# Substitutions in a nanobody against an HTH cro/C1-type domain

An asparagine near the end of a helix sits in the middle of our site, offering hydrogen bonds from both side chain and backbone. It belongs to the target, an HTH cro/C1-type domain-containing protein from the Terrabacteria group. Every structure and binding outcome here is computed, with no experimental measurement behind it.

Target: MSKVYLKKLGKNIRNARINNGLSQEKLAELIGKTRNYVGMVERAELNVSVKSLFDFAKVLNVEPKEFFEF

Starting nanobody: QVQLQESGGGVVGPGGSLRLACAFSGRDAGSYNMAWFRQTPGEERDFVAAIRARDGLTSYGDFVEGRFTITRDNAKNTVNLQMNFLKPEDTADYYCAALGFGRIKNGQRYWGQGTQVTVSS

This is the structural model for those sequences.
């Protein structure tokens, strides 16, 4: 059940990244993480922390709540 | 409201080079982040490269491995992808995109019709 929501969340993060014209590597650089970490978050292969969501939102210039709009 | 037309695709041997071009036009076209994606049949479009409108920041998919260069010429309204050291796995339809802005679910992306790149041994 929670995996379905993590997949939707990861897809919204991916869409925001693409709209900002950023590769996974460049986004990772901006938030102090690895490209693999960003990839795993987008594919819901790990349980992303709330702190990381705030970091993503700041860099991607979106409100954090937008990641949860399914 | 943004129109995109790709060109420059073709057939090339391994190790070869191609230069793709995308002519873009329309209202506020200069304000869009521009990107190249590629797609093989039955797969989702894969991010290749992007160039950000406000500052020219470039980004590349990890499979690019330094082989491609995206550039933008606002005077000519073109975005180009120089592709060097091509491999058979680079074979795909390549699409130019103007990337939307605003809220995630309301972001609008404009796509060209695509140009085929074939790398054959």
């Amino acid at each position: 059940m929670s995996k379905v929501y993590l997949k939707k969340l990861g897809k919204n993060i991916r869409n925001a990244r693409i709209n900002n014209g950023l590769s996974q590597e460049k986004l990772a650089e901006l938030i102090g993480k690895t490209r693999n970490y960003v990839g795993m978050v987008e594919r819901a292969e790990l349980n992303v922390s709330v702190k990381s969501l705030f970091d993503f939102a700041k860099v991607l210039n979106v409100e954090p709540k937008e990641f949860f709009e399914f | 409201q943004v129109q995109l037309q790709e060109s420059g695709g073709g057939v090339v041997g391994p190790g070869g080079s191609l230069r793709l071009a995308c002519a873009f036009s329309g209202r506020d076209a200069g304000s869009y982040n521009m990107a190249w994606f590629r797609q093989t049949p039955g797969e989702e479009r894969d991010f290749v490269a992007a160039i950000r409108a406000r500052d020219g920041l470039t980004s590349y998919g990890d499979f690019v491995e330094g082989r491609f260069t995206i550039t933008r010429d606002n005077a000519k309204n073109t975005v180009n992808l120089q592709m060097n050291f091509l491999k058979p796995e680079d074979t795909a339809d390549y699409y130019c995109a103007a990337l939307g802005f605003g809220r995630i679910k309301n972001g609008q992306r404009y796509w060209g019709q695509g140009t085929q790149v074939t790398v054959s041994s």

Numbering is sequential along each chain, without an antibody scheme. The binder's CDR1 and CDR3 meet that asparagine, target Asn19, while CDR2 covers the target loop from Gly21 to Ser23. Each mutant is made from and compared with the reference, the best design so far.

## Ser59→Ile and Gly100→Ser

In CDR2, Ser59 hydrogen-bonds to the target backbone at Gly21 and Ser23 and rests against Leu22. In CDR3, Gly100 grazes target Asn19. True or false: these substitutions change binding very little?

False; predicted binding deteriorates sharply, and no reliable pose emerges. Isoleucine lacks serine's hydroxyl, a plausible cause, though either substitution could be responsible.

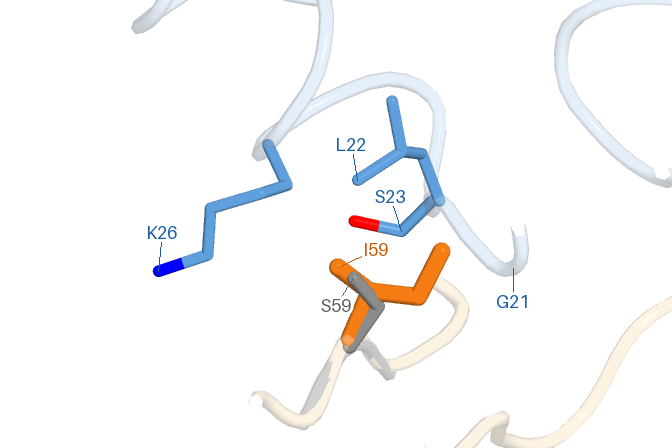
Ser59→Ile overlaid on the reference pose near target Gly21, Leu22 and Ser23, with the old side chain gray, the new one orange and target residues blue. Only one of the repeated predictions is pictured each time, with dashes for its possible hydrogen bonds; the discussion ignores those that don't recur across predictions.

## Leu57→Phe and Ser59→Thr

CDR2's Leu57 lies against target Lys26, near Ser59's hold on the loop. Is binding preserved in this mutant?

No, it is predicted to fall steeply, and the binder's placement becomes uncertain. Threonine keeps a hydroxyl, so added bulk at either position may be the trouble.

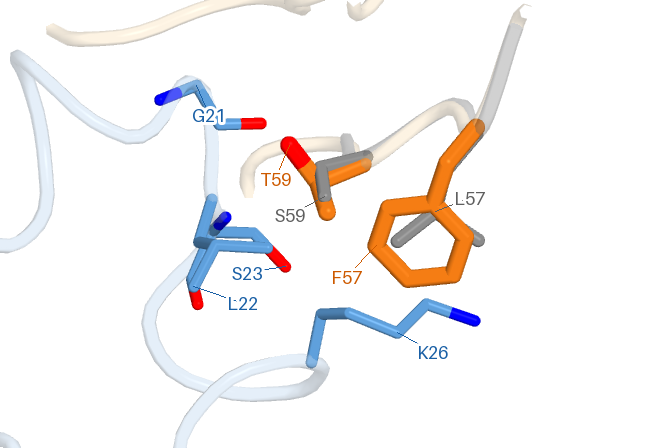
Leu57→Phe and Ser59→Thr overlaid on the reference pose, near target Gly21, Ser23 and Lys26.

## Ile104→Glu

CDR3's Ile104 nestles among target Asn12, Ala16, Val62, Glu66 and Phe67, its backbone hydrogen-bonded to Glu66. Is it true that glutamate would leave binding unaffected?

No, modelled binding drops greatly, with no dependable pose. A carboxylate probably suits neither this largely nonpolar patch nor the negative charge of target Glu66.

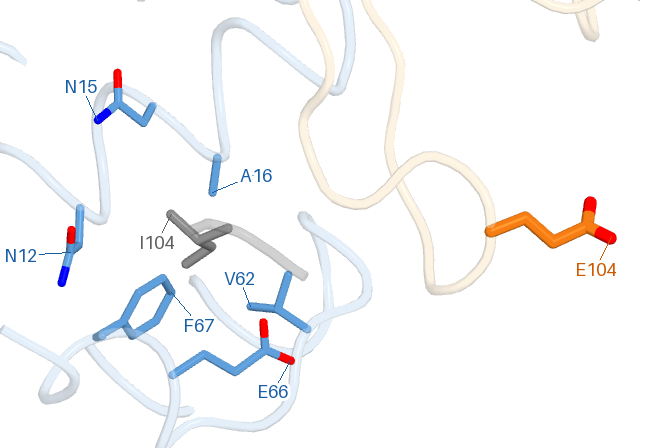
Ile104→Glu overlaid on the reference pose, among target Ala16, Val62, Glu66 and Phe67.

## Gly100→Arg and Arg103→Ser

Binder Gly100 only brushes target Asn19. Arg103, also in CDR3, touches target Glu66 and forms a salt bridge with Glu69, but sits near positively charged Lys65. Does this pair leave binding intact?

Yes, and predicted binding improves, so this becomes the reference. The new side chains hardly touch the target. However, binder Phe101 gains target Ala16 and Asn19, and binder Asn33 gains target Gly21, while Ile104 loses target Ala16. CDR3 may settle differently, though neither substitution can be credited alone.

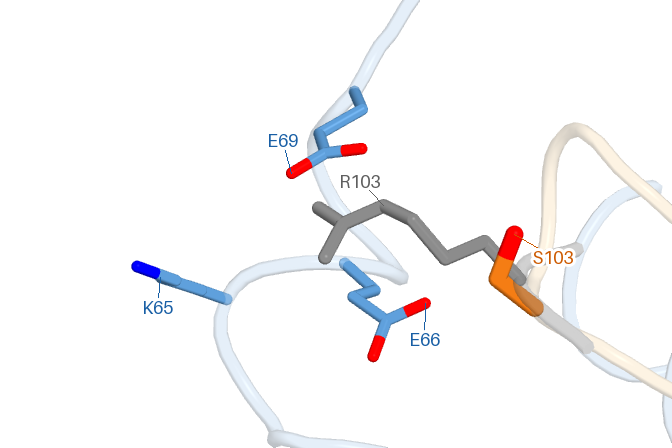
Arg103→Ser beside target Lys65, Glu66 and Glu69.

## Ser59→Glu and Leu99→Phe

Binder Ser59 now touches target Leu22 and bonds to the Ser23 backbone, while CDR3's Leu99 leans on target Ile18 and Asn19. Can you tell me whether these substitutions improve affinity?

They do not; computed affinity plunges, and no convincing complex forms. Both side chains grow, perhaps beyond the room available.

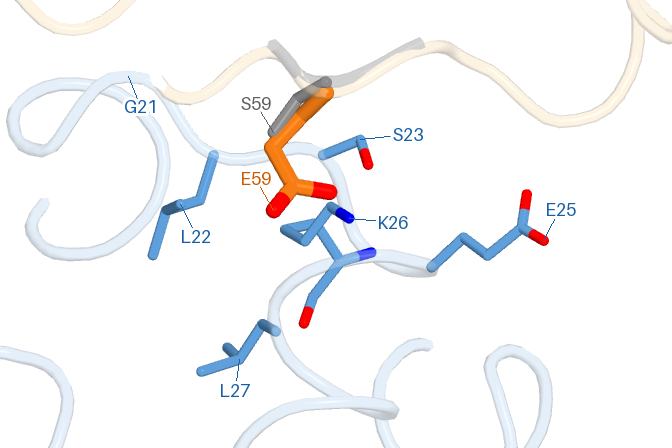
Ser59→Glu overlaid on the reference pose, near target Leu22, Ser23 and Glu25.

## Ser59→Asn and Arg109→Lys

Binder Ser59 holds the target loop. CDR3's Arg109 hydrogen-bonds to target Asn15 and Asn19 and touches Ile18. True or false: these conservative substitutions make little difference?

False; predicted binding is far weaker and the pose unresolved. Lysine keeps the charge but lacks arginine's spread of hydrogen-bond donors, and asparagine is larger than serine. Either could matter.

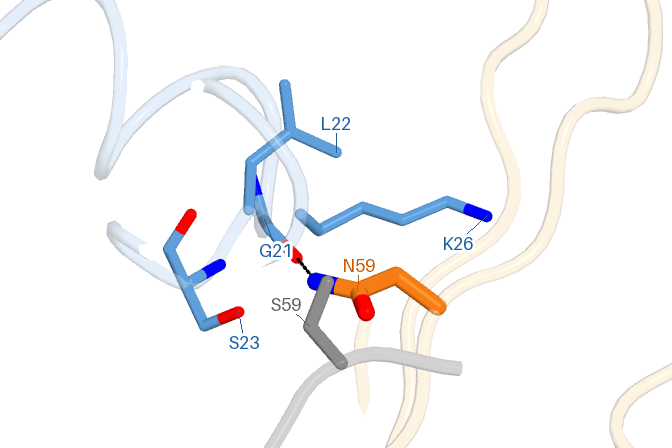
Ser59→Asn beside target Gly21, Leu22 and Ser23.

## Phe101→Leu

CDR3's Phe101 covers target Ala16, Asn19, Asn20 and Val62. Is binding preserved with leucine?

No, it is much reduced in the prediction. Leucine keeps target Asn19 and Val62 but misses Ala16 and Asn20. Binder Asn33 loses target Gly21 and binder Asp62 approaches the like-charged target Glu25, although Ile104 regains target Ala16. The broad ring seems to fill this surface better.

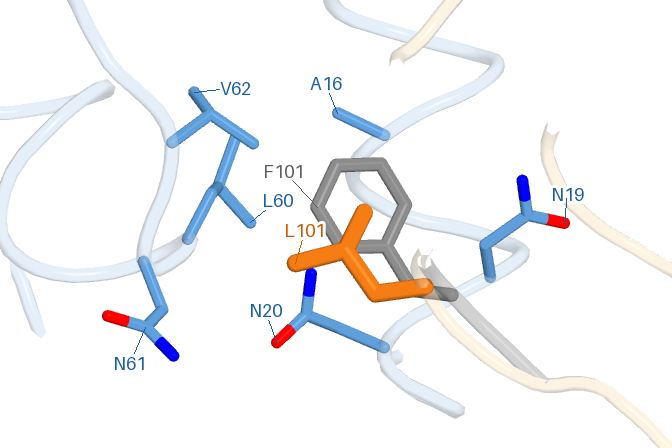
Phe101→Leu among target Ala16, Asn19, Asn20 and Val62.

## Gly102→Leu

CDR3's Gly102 makes no lasting contact with the target. Would leucine therefore leave binding unaffected?

No, predicted binding rises, and this mutant becomes the reference. Leu102 makes no lasting contact either, but binder Phe101 gains a backbone-to-backbone hydrogen bond with target Asn19. Replacing a flexible glycine may steady the loop.

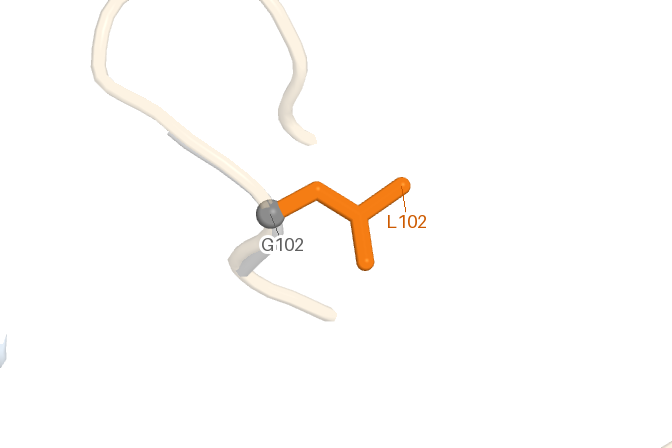
Gly102→Leu, with no target residue near enough to draw.

## Leu57→Trp

Binder Leu57 rests on target Lys26. Does tryptophan leave binding intact?

No, it severely impairs modelled binding, leaving no trustworthy pose. The indole is probably too large for leucine's place.

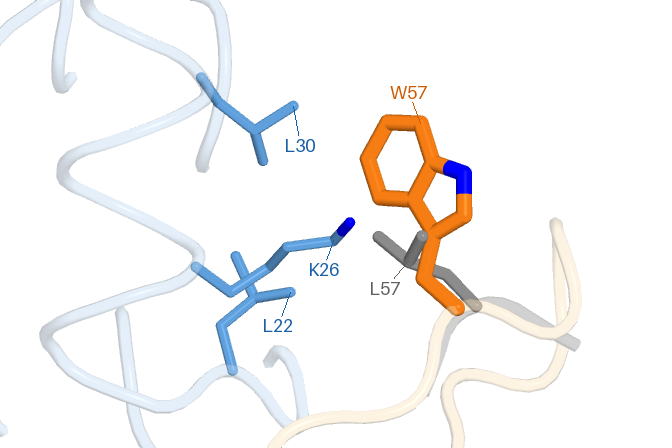
Leu57→Trp beside target Leu22, Lys26 and Leu30.

## Leu99→Ile and Arg100→His

Binder Leu99 contacts target Ile18 and Asn19, and Arg100 skims the latter. Would you say these substitutions improve affinity?

No, expected affinity falls a long way, without a settled pose. Branching nearer the backbone at 99, or losing arginine at 100, might reshape CDR3; we cannot separate the two.

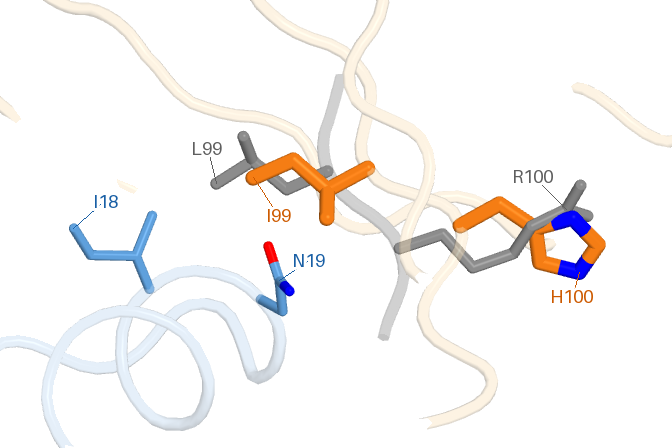
Leu99→Ile and Arg100→His beside target Ile18 and Asn19.

## Asn33→Asp and Ser103→Asn

CDR1's Asn33 hydrogen-bonds to the backbone of target Asn19 and touches Gly21. Binder Ser103 scarcely reaches target Glu66. True or false: binding hardly changes?

False; predicted binding deteriorates badly, and the pose is uncertain. Aspartate cannot donate a hydrogen bond to a backbone carbonyl, making it the likelier culprit, though it is not tested alone.

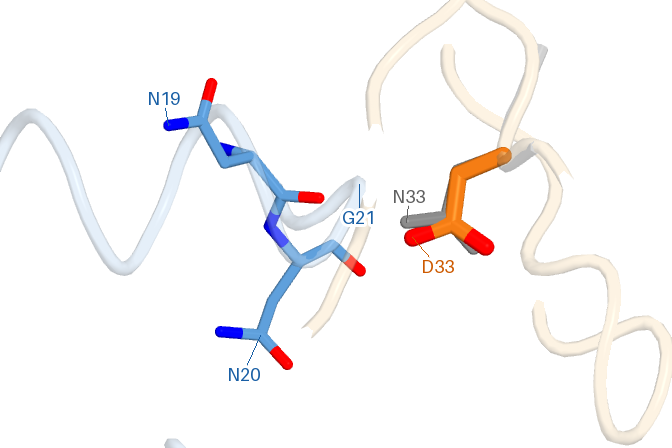
Asn33→Asp overlaid on the reference pose, near target Asn19, Asn20 and Gly21.

## Gly107→Leu

CDR3's Gly107 makes only glancing contact with target Asn19. Is binding preserved in the leucine mutant?

Preserved and improved, by prediction, so we carry Leu107 forward. It lies against target Asn15 and Asn19, and the backbones of binder Arg100 and Gln108 now hydrogen-bond to Asn19. Phe101 gives up its backbone bond and its contact with target Asn20, and Ile104 loses target Val62. Enclosing the asparagine apparently outweighs those losses.

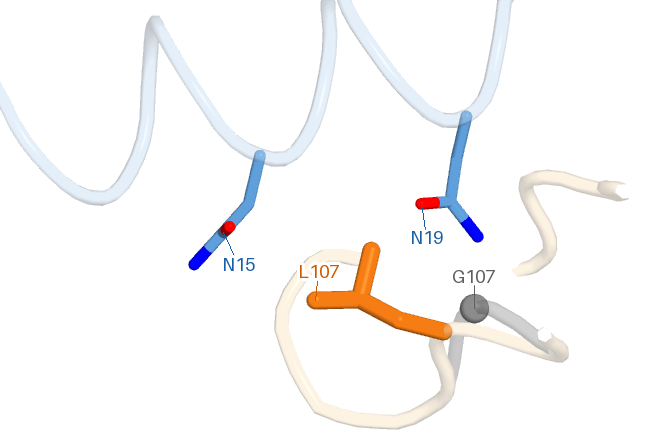
Gly107→Leu beside target Asn15 and Asn19.

## Leu57→Asp

Binder Leu57 touches the positively charged target Lys26. Is it true that aspartate would leave binding unaffected?

No, computed binding drops heavily, with no credible pose. A salt bridge is conceivable, but leucine probably uses the lysine's hydrocarbon stem, which a short, charged side chain would cover poorly.

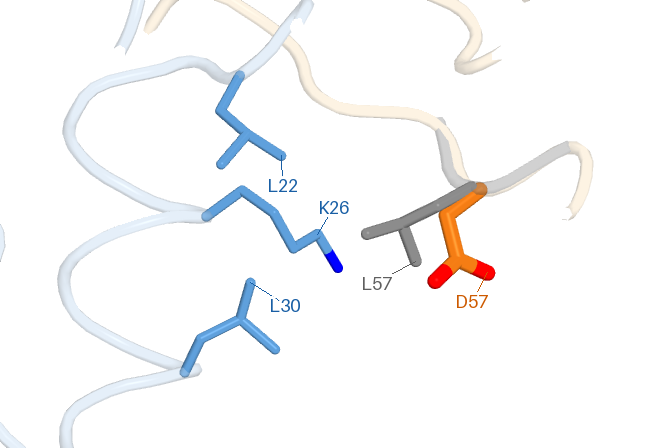
Leu57→Asp overlaid on the reference pose, near target Leu22, Lys26 and Leu30.

## Ala50→Asp

CDR2's Ala50 sits against target Gly21. Does aspartate leave binding intact?

No, predicted binding suffers greatly, and the binder finds no definite placement. A space that suits a methyl group probably cannot house a carboxylate.

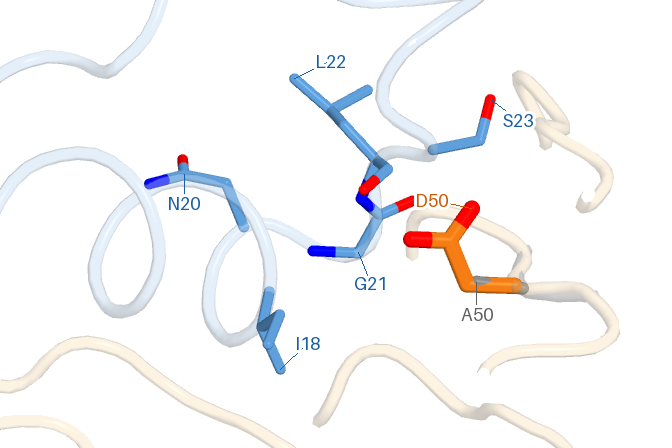
Ala50→Asp overlaid on the reference pose, near target Asn20, Gly21 and Leu22.

## Lys105→Asn

CDR3's Lys105 lies alongside target Glu69. Could you tell me whether asparagine improves affinity?

No, predicted affinity is steady, and the reference keeps lysine. Asn105 hydrogen-bonds to target Glu69 and Ile104 regains target Val62, apparently an even trade.

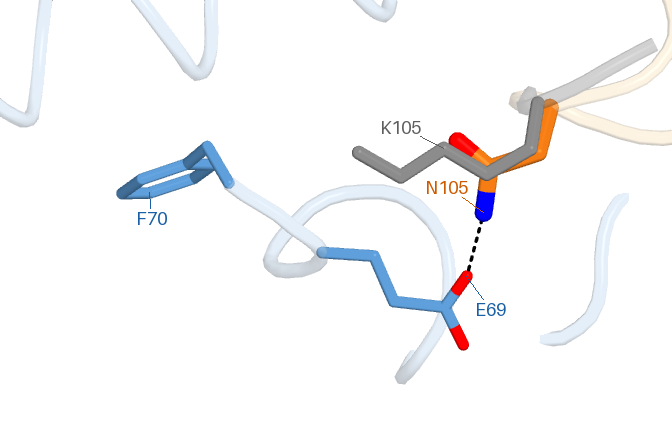
Lys105→Asn beside target Glu69 and Phe70.

## Ala50→Ser and Ser59→Thr

Binder Ala50 touches target Gly21, and binder Ser59 bonds to the target backbone at Gly21 and Ser23. True or false: such small additions change binding very little?

False; modelled binding is far poorer. Ser50 bonds to the target Gly21 backbone, but Thr59 merely touches target Ser23. Binder Tyr60 loses its backbone bond to that serine, and binder Asn33 and Phe47 lose packing against the loop. New hydrogen bonds from binder Arg52 and Arg54 do not compensate, suggesting that the original fit matters more.

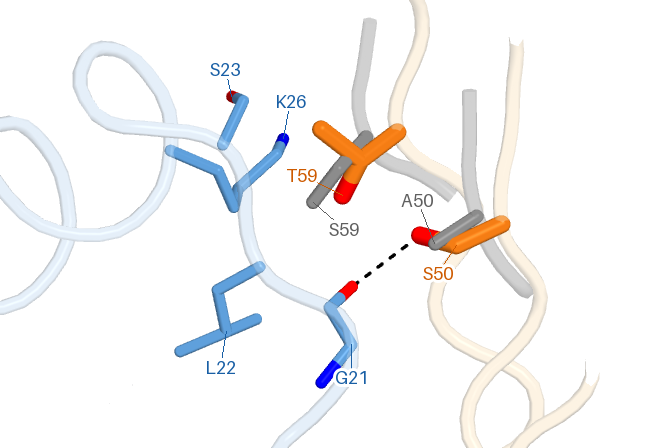
Ala50→Ser and Ser59→Thr beside target Gly21, Leu22 and Ser23.

## Ile104→Leu

Binder Ile104 now touches target Asn12 and Glu66, with a backbone bond to the latter. Is binding preserved with leucine?

Yes, predicted binding is essentially preserved, and the reference stays. Leu104 keeps those contacts and adds target Ala16, Val62 and Phe67. The contacts do not explain why this brings no gain.

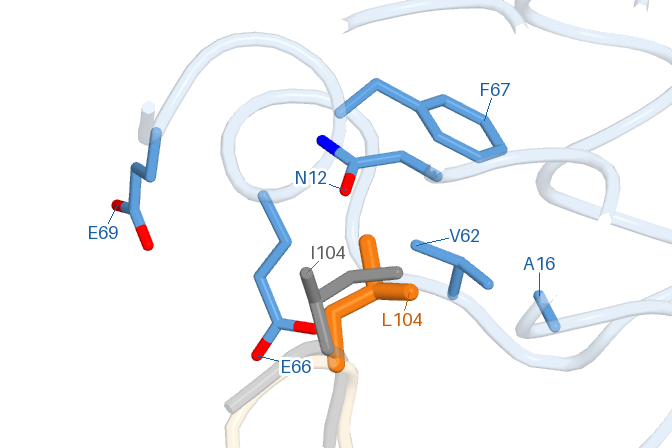
Ile104→Leu among target Asn12, Ala16, Val62, Glu66 and Phe67.

## Ser59→His

Binder Ser59 tucks against target Leu22 while bonding to the backbone on either side. Would histidine leave binding unaffected?

No, predicted binding falls drastically, without a reliable pose. Here position 59 changes alone, supporting the inference that the target loop has little room for anything larger than serine.

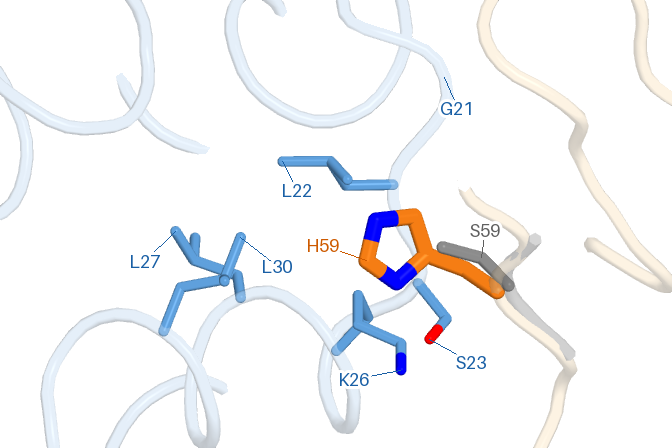
Ser59→His overlaid on the reference pose, near target Gly21, Leu22 and Ser23.

## Leu57→Phe and Thr58→Val

Binder Leu57 leans on target Lys26, which its CDR2 neighbour Thr58 just grazes. Does this pair leave binding intact?

No, it strongly impairs computed binding. Phe57 finds no stable contact, while Val58 still grazes the lysine. Binder Asn33 loses target Gly21, and binder Tyr60 loses its bond to target Ser23. A poor fit at 57 would agree with the other mutants there, though valine may contribute.

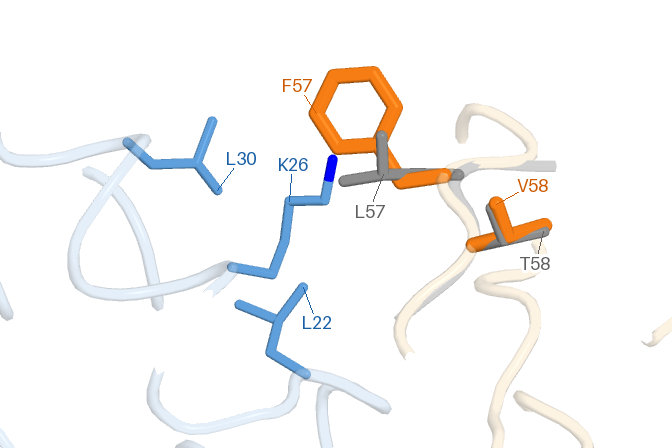
Leu57→Phe and Thr58→Val beside target Leu22, Lys26 and Leu30.

## What this target wants from a binder

The best design carries Gly100→Arg, Gly102→Leu, Arg103→Ser and Gly107→Leu. It is predicted to bind far better than the start, with a confidently modelled interface.

Final nanobody: QVQLQESGGGVVGPGGSLRLACAFSGRDAGSYNMAWFRQTPGEERDFVAAIRARDGLTSYGDFVEGRFTITRDNAKNTVNLQMNFLKPEDTADYYCAALRFLSIKNLQRYWGQGTQVTVSS

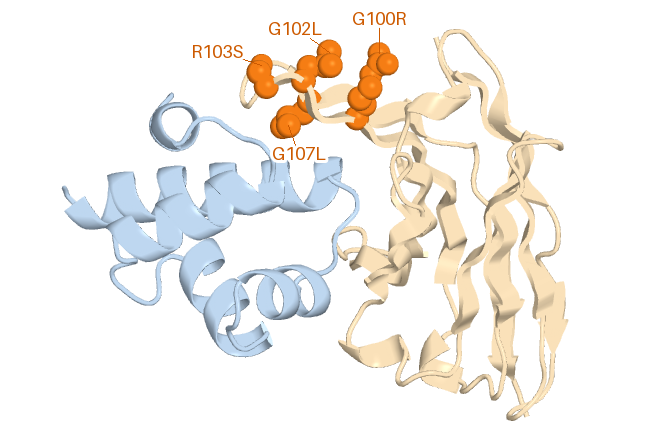
The final complex, with the target pale blue, the binder pale orange and side chains that differ from the start as orange spheres.

The predictions favor a binder that surrounds target Asn19. Binder Asn33, Arg109 and the backbones of Arg100 and Gln108 supply hydrogen bonds, while Leu99, Leu107 and an aromatic Phe101 supply packing. Every improvement includes replacing a CDR3 glycine, even where the new side chain has no steady contact. Binder position 104 takes isoleucine or leucine but not glutamate, and 105 accepts lysine or asparagine.

Against the target's Gly21 to Ser23 loop and Lys26, they favor the binder's starting arrangement: a tiny Ala50, a small hydrogen-bonding Ser59 and a medium, aliphatic Leu57. Framework Phe47 and Tyr60 also meet that loop, and binder Asp62 forms a salt bridge with target Arg35, though none of these is varied. The predictions argue against adding bulk or negative charge at binder positions 50, 57 and 59, and against trading the ring at 101 for leucine.